Interface mutations in a nanobody designed against a Paenibacillus peptidase S24-like protein

Target, a Paenibacillus peptidase S24-like protein (possibly a single domain of it): MGKFFYRVNDDGMSGDYIHDGDLVLISETQYVSPNEISAIASDLDISRILLRRVTTDGSVYILVPSNPEYELESREEILVVGKVIKKVI

Starting nanobody: QVQLVESGGGLVQAGGSLRLSCGASGTIVSRYIMGWYRQASGKQRELVASILLYGTTNYADSVKGRFTISRDNAKNTVYLQMNSLKPEDTAVYYCKALRYGLIRDEEYWGQGTQVTVSS

In the starting model, CDR2 lay against target Phe4, Glu28 and Val81, framework residues met the target loop from Asp43 to Ile46, and CDR3 reached target Phe5 to Arg7. Numbering is sequential along each chain, and residues not marked as the target's belong to the nanobody. All structures were computed rather than measured, so every effect on binding is a prediction.

The first variant, Tyr54Val, Tyr100Ile and Gly101Ala, was strongly disfavored by the calculation. Tyr54 had rested against target Gly2, Lys3 and Glu28, Tyr100 had covered target Phe5 to Arg7, and the Gly101 backbone had hydrogen-bonded to target Arg7. The variant could not be placed reliably, so lost aromatic surface was only a possible cause. The starting design remained the running best.

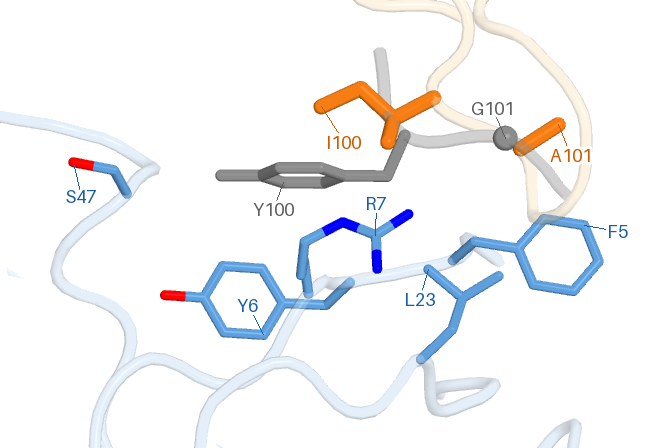
Tyr100Ile and Gly101Ala, with old side chains gray and new ones orange, near target Phe5, Tyr6 and Arg7 in blue. Dashes in these pictures mark polar contacts in a single prediction; a bond that most other predictions lack is treated as absent in the text.

Ile33Thr, Leu52Tyr and Tyr100Gln gave a large predicted loss. Ile33 and Leu52 had both touched target Phe4, and more polar replacements may have suited that ring poorly, though no dependable complex emerged.

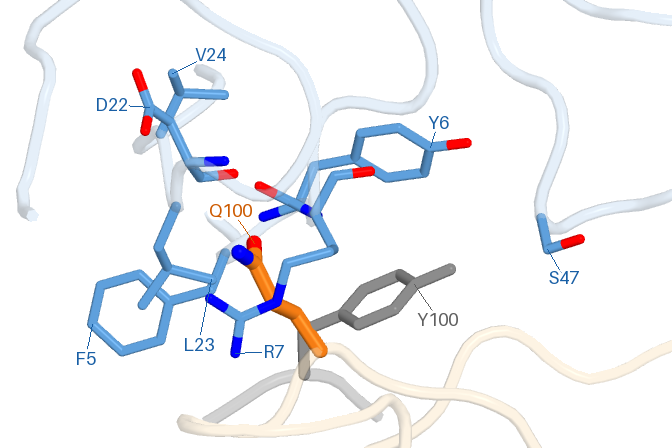
Tyr100Gln, overlaid near target Phe5, Tyr6 and Arg7.

Leu98Arg, Leu102Asn and Asp105Ser were predicted to be very damaging. The leucines had contacted target Ile46 and Leu23, respectively, and Asp105 had formed a salt bridge with target Arg7. The new geometry was uncertain, but serine could not supply that charge.

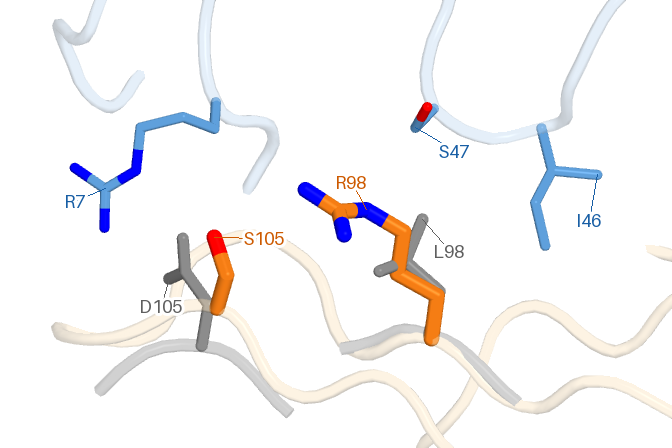
Leu98Arg and Asp105Ser, overlaid near target Arg7, Ile46 and Ser47.

The calculation strongly disfavored Tyr54Val with Leu98Gln and Gly101Leu. No trustworthy arrangement was found; glutamine may have been too polar for target Ile46, or leucine may have disturbed the backbone bond to target Arg7.

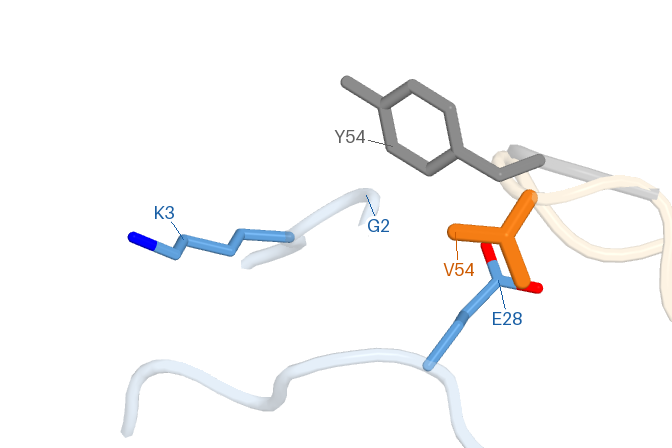
Tyr54Val, overlaid near target Gly2, Lys3 and Glu28.

Ser50Asp, Lys96Arg and Leu102Ile were predicted to be very harmful. Lys96 had paired with target Asp45, and Ser50 had grazed target Ile46. An added carboxylate might be repelled by this acidic loop, although the new contacts were unresolved.

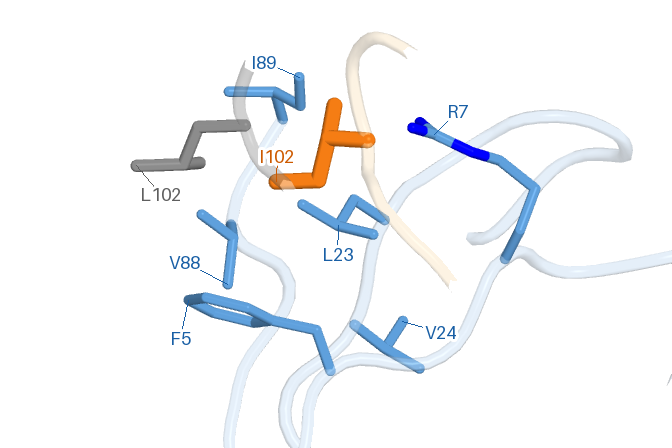
Leu102Ile, overlaid near target Phe5, Arg7 and Leu23.

Leu52Phe, Tyr54His and Lys96Val produced a large predicted loss, without a credible binding mode. Valine could not keep the salt bridge to target Asp45, but the two changes beside target Glu28 may also have mattered.

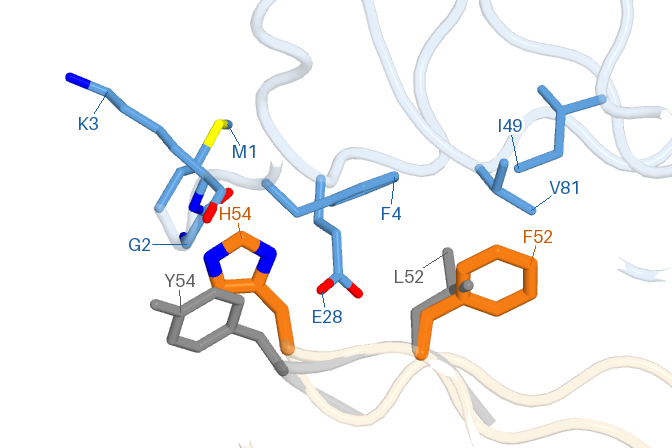
Tyr54His and Leu52Phe, overlaid near target Phe4, Glu28 and Val81.

Together, Ser50Ile, Leu52Gly and Gly101Leu were heavily disfavored by the calculation. Glycine removed a side chain that had spanned target Phe4, Glu28 and Val81, perhaps leaving a gap, though the model was too uncertain to show one.

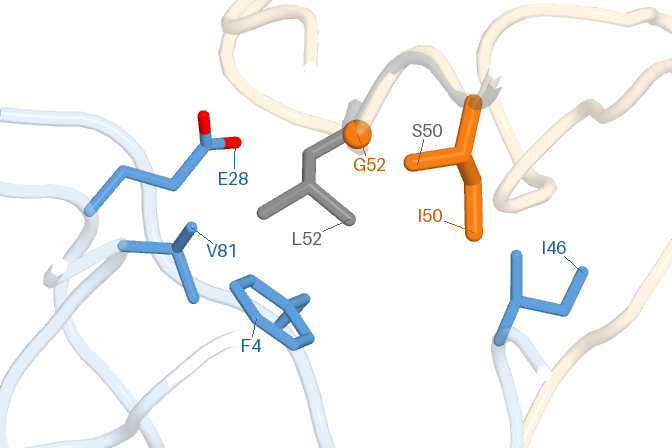
Leu52Gly and Ser50Ile, overlaid near target Phe4, Ile46 and Val81.

For Ile33Leu, Leu53Arg and Thr56Asn, the predicted loss was large and the placement unclear. Leu53 had leaned on target Phe4, and both its backbone and Thr56 had hydrogen-bonded to target Glu28. The mutations may have upset this network.

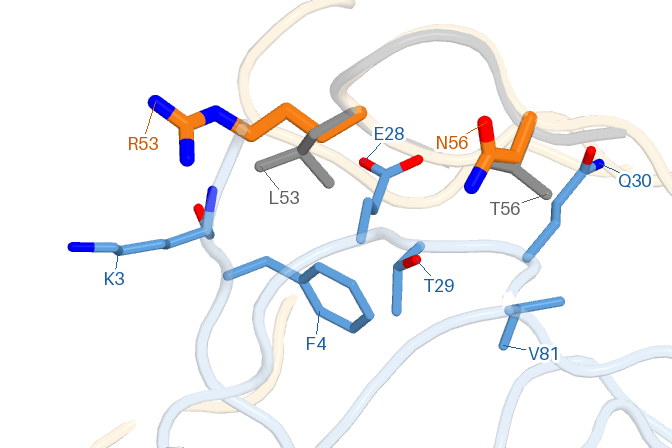
Leu53Arg and Thr56Asn, overlaid near target Phe4 and Glu28.

Tyr54Phe, Thr56Ser and Tyr100Ile were predicted to be highly damaging. Serine lacked the methyl group of Thr56, a neighbor of target Val81, and isoleucine removed the ring beside target Tyr6. Without a reliable structure, neither explanation could be checked.

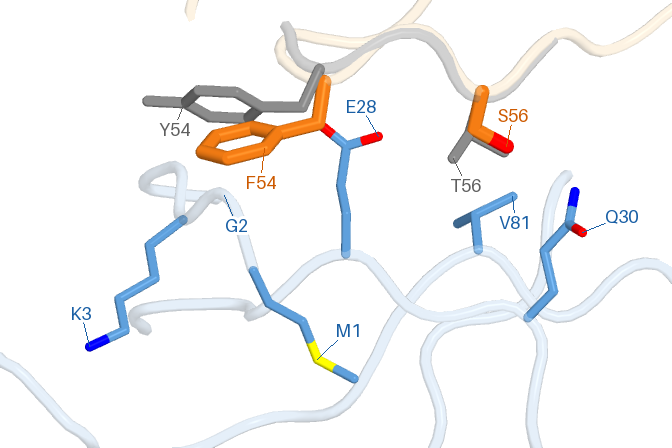
Tyr54Phe and Thr56Ser, overlaid near target Glu28 and Val81.

Combining Thr56Lys, Tyr100Trp and Leu102Met led to a large predicted loss and no settled orientation. Lysine might have paired with target Glu28, and tryptophan kept position 100 aromatic, but the larger side chains possibly did not fit.

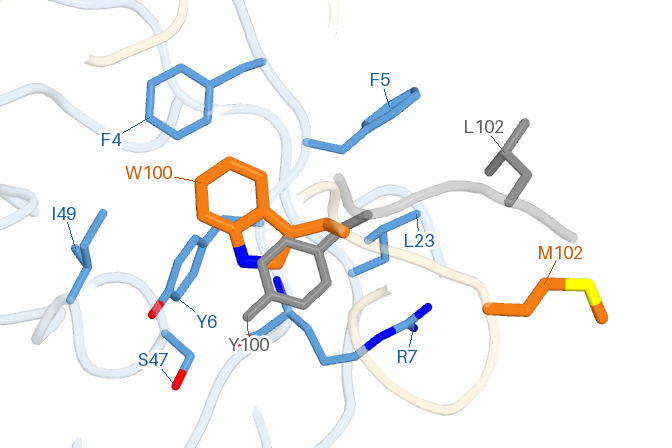
Tyr100Trp and Leu102Met, overlaid near target Tyr6, Arg7 and Leu23.

Tyr54Lys, Leu102Trp and Asp105Tyr were predicted to be severely harmful, leaving the starting design as the running best. A positive charge near target Lys3 and removal of the partner of target Arg7 were plausible causes, although the new interface was undefined.

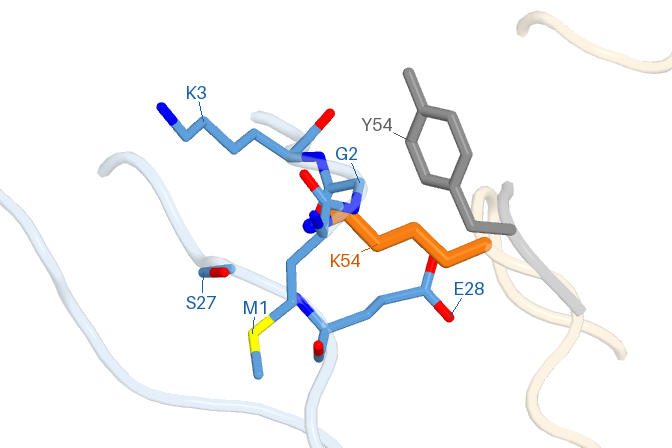
Tyr54Lys, overlaid near target Lys3 and Glu28.

Leu53Trp, Leu98Val and Tyr100Phe were favored by the calculation and carried forward as the running best. The nanobody shifted on the target. Trp53 lay against target Glu28 and Val81, whereas Leu53 had touched target Phe4 and made a backbone bond to target Glu28. Val98 retained contact with target Ile46 and Ser47. Phe100 stayed beside target Tyr6 but exchanged target Phe5 and Arg7 for target Phe4, Ser47 and Ile49, a largely hydrophobic patch that may suit a ring without a hydroxyl.

Elsewhere, Ile33 and Leu52 left target Phe4, and Leu52 traded target Glu28 for target Leu79. Tyr54 reached target Gln30 and hydrogen-bonded to the backbone of target Val80. No single mutation could be credited with the gain.

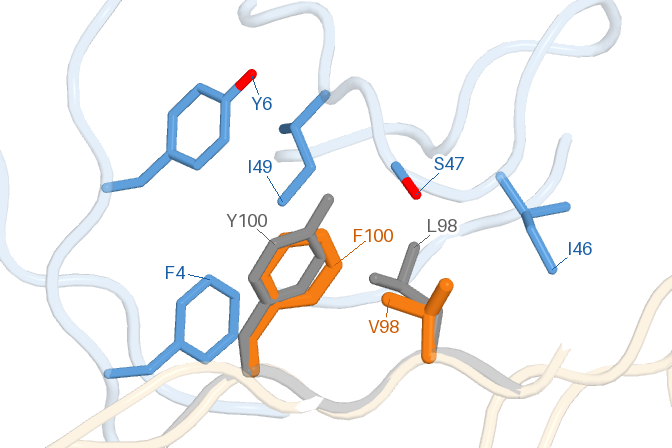
Tyr100Phe and Leu98Val, overlaid near target Phe4, Tyr6, Ile46 and Ile49.

On this background, Leu52Gly, Tyr54Phe and Phe100Ile brought a large predicted loss. Phenylalanine at 54 had no hydroxyl to offer target Val80, and isoleucine removed the ring beside target Phe4 and Tyr6. Either could have contributed, but the complex was not reliably modeled.

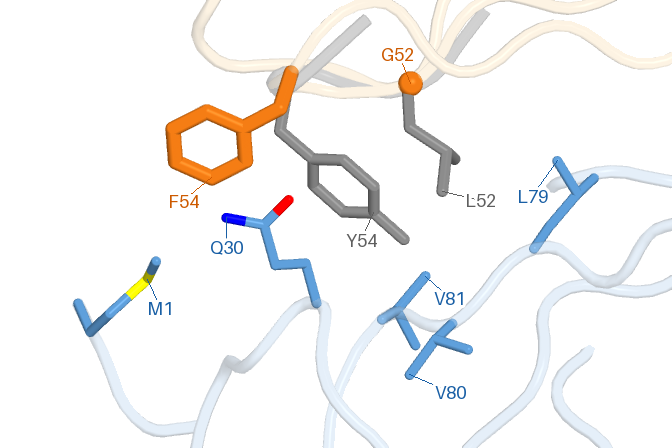
Tyr54Phe and Leu52Gly, overlaid near target Gln30, Leu79 and Val80.

Ile33Phe, Ser50Asp and Phe100Ile were strongly disfavored by the calculation, with no convincing placement. Ile33 had touched target Ile46, and Ser50 had sat just within reach of target Ile46 and Leu79. Bulk or charge beside these nonpolar residues may have compounded the loss of the Phe100 ring.

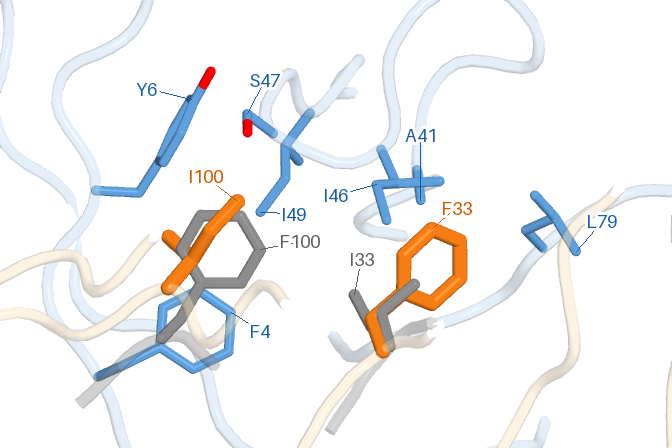
Phe100Ile and Ile33Phe, overlaid near target Phe4, Tyr6 and Ile46.

Leu52Gly, Tyr54Trp and Asn58Leu were predicted to be advantageous, and this variant became the running best. Gly52 gave up target Val81 and only brushed target Leu79. Trp54 lost the hydrogen bond to target Val80 but spread across target Glu28, Thr29, Gln30 and Val81. Leu58 contacted target Glu77, Ile78 and Leu79, where asparagine had met only the last, and Ile33 gained target Val81. Broader nonpolar packing may have outweighed the lost bond. Leu52Gly had also appeared in two strongly disfavored variants, so it may have been tolerated, or have made useful room, only with these larger neighbors.

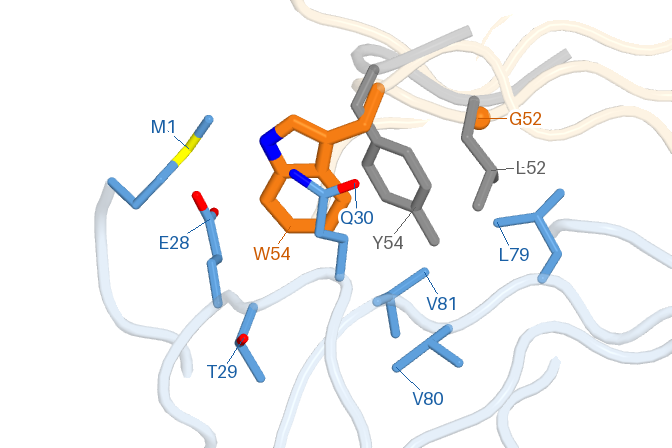
Tyr54Trp and Leu52Gly near target Glu28, Gln30, Leu79 and Val81.

Ser50Gly, Arg99His and Gly101Leu gave a predicted loss and were not kept. Arg99 had formed a salt bridge with target Glu28, whereas histidine made no lasting contact. Positions 50 and 101 stayed marginal. Arg31 took over the bridge, but Leu58 lost target Glu77 and Ile78, and Lys96 lost target Ile46, suggesting a wider loosening of the interface.

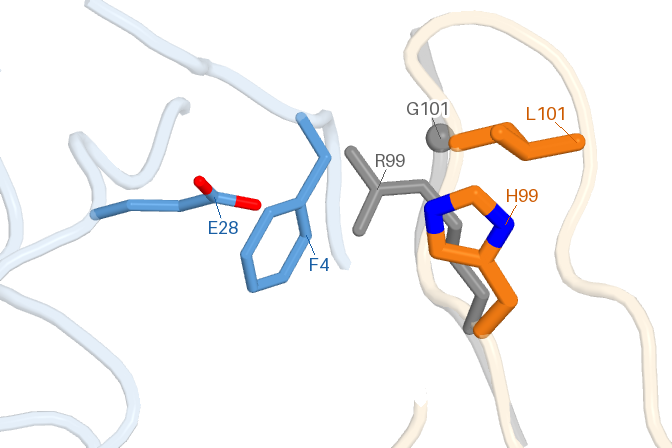
Gly101Leu and Arg99His near target Phe4 and Glu28.

Lys96Phe, Val98Ser and Leu102Trp were predicted to be very harmful. Lys96 had engaged target Asp45, Ile46 and Ser47, Val98 had rested on the latter two, and Leu102 had lain along target Lys3 to Phe5. The variant's contacts could not be established, but losing both charge and nonpolar surface at one loop was a plausible cause.

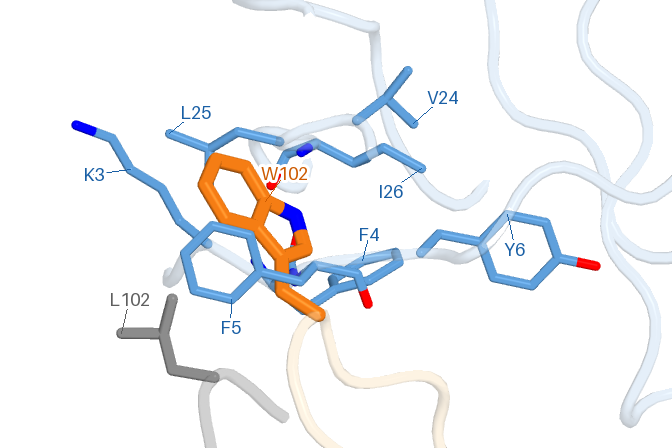
Leu102Trp, overlaid near target Lys3, Phe4 and Phe5.

The best design overall carried Leu52Gly, Leu53Trp, Tyr54Trp, Asn58Leu, Leu98Val and Tyr100Phe. It showed a large predicted gain over the start and a confidently modeled interface.

Final nanobody: QVQLVESGGGLVQAGGSLRLSCGASGTIVSRYIMGWYRQASGKQRELVASIGWWGTTLYADSVKGRFTISRDNAKNTVYLQMNSLKPEDTAVYYCKAVRFGLIRDEEYWGQGTQVTVSS

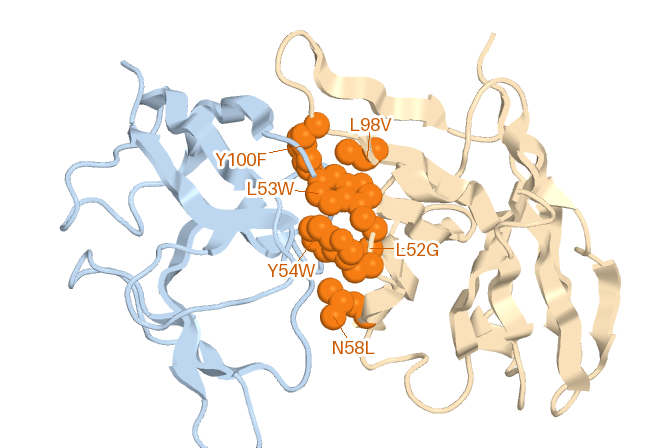
The final complex, with the target pale blue, the nanobody pale orange and the mutated side chains as orange spheres.

For this target, the predictions favored broad nonpolar contacts combined with partners for two acidic residues. In CDR2, that meant tryptophans at 53 and 54 over target Glu28 and Val81, with glycine at 52, and leucine at 58 against target Glu77 to Leu79. In CDR3, it meant phenylalanine at 100 among target Phe4, Tyr6 and Ile49, with Leu102 along target Lys3 to Phe5. Aliphatic Ile33, Leu47 and Val98 surrounded target Ile46. Lys96 and Tyr37 supplied a salt bridge and a hydrogen bond to target Asp45, while Arg99 paired with target Glu28.

The predictions disfavored variants that replaced Lys96, Arg99 or Leu102, or that placed aspartate at 50, a polar residue at 98, or isoleucine, glutamine or tryptophan at 100. Because the mutations always came in threes, these preferences describe combinations, and none was established for one position alone.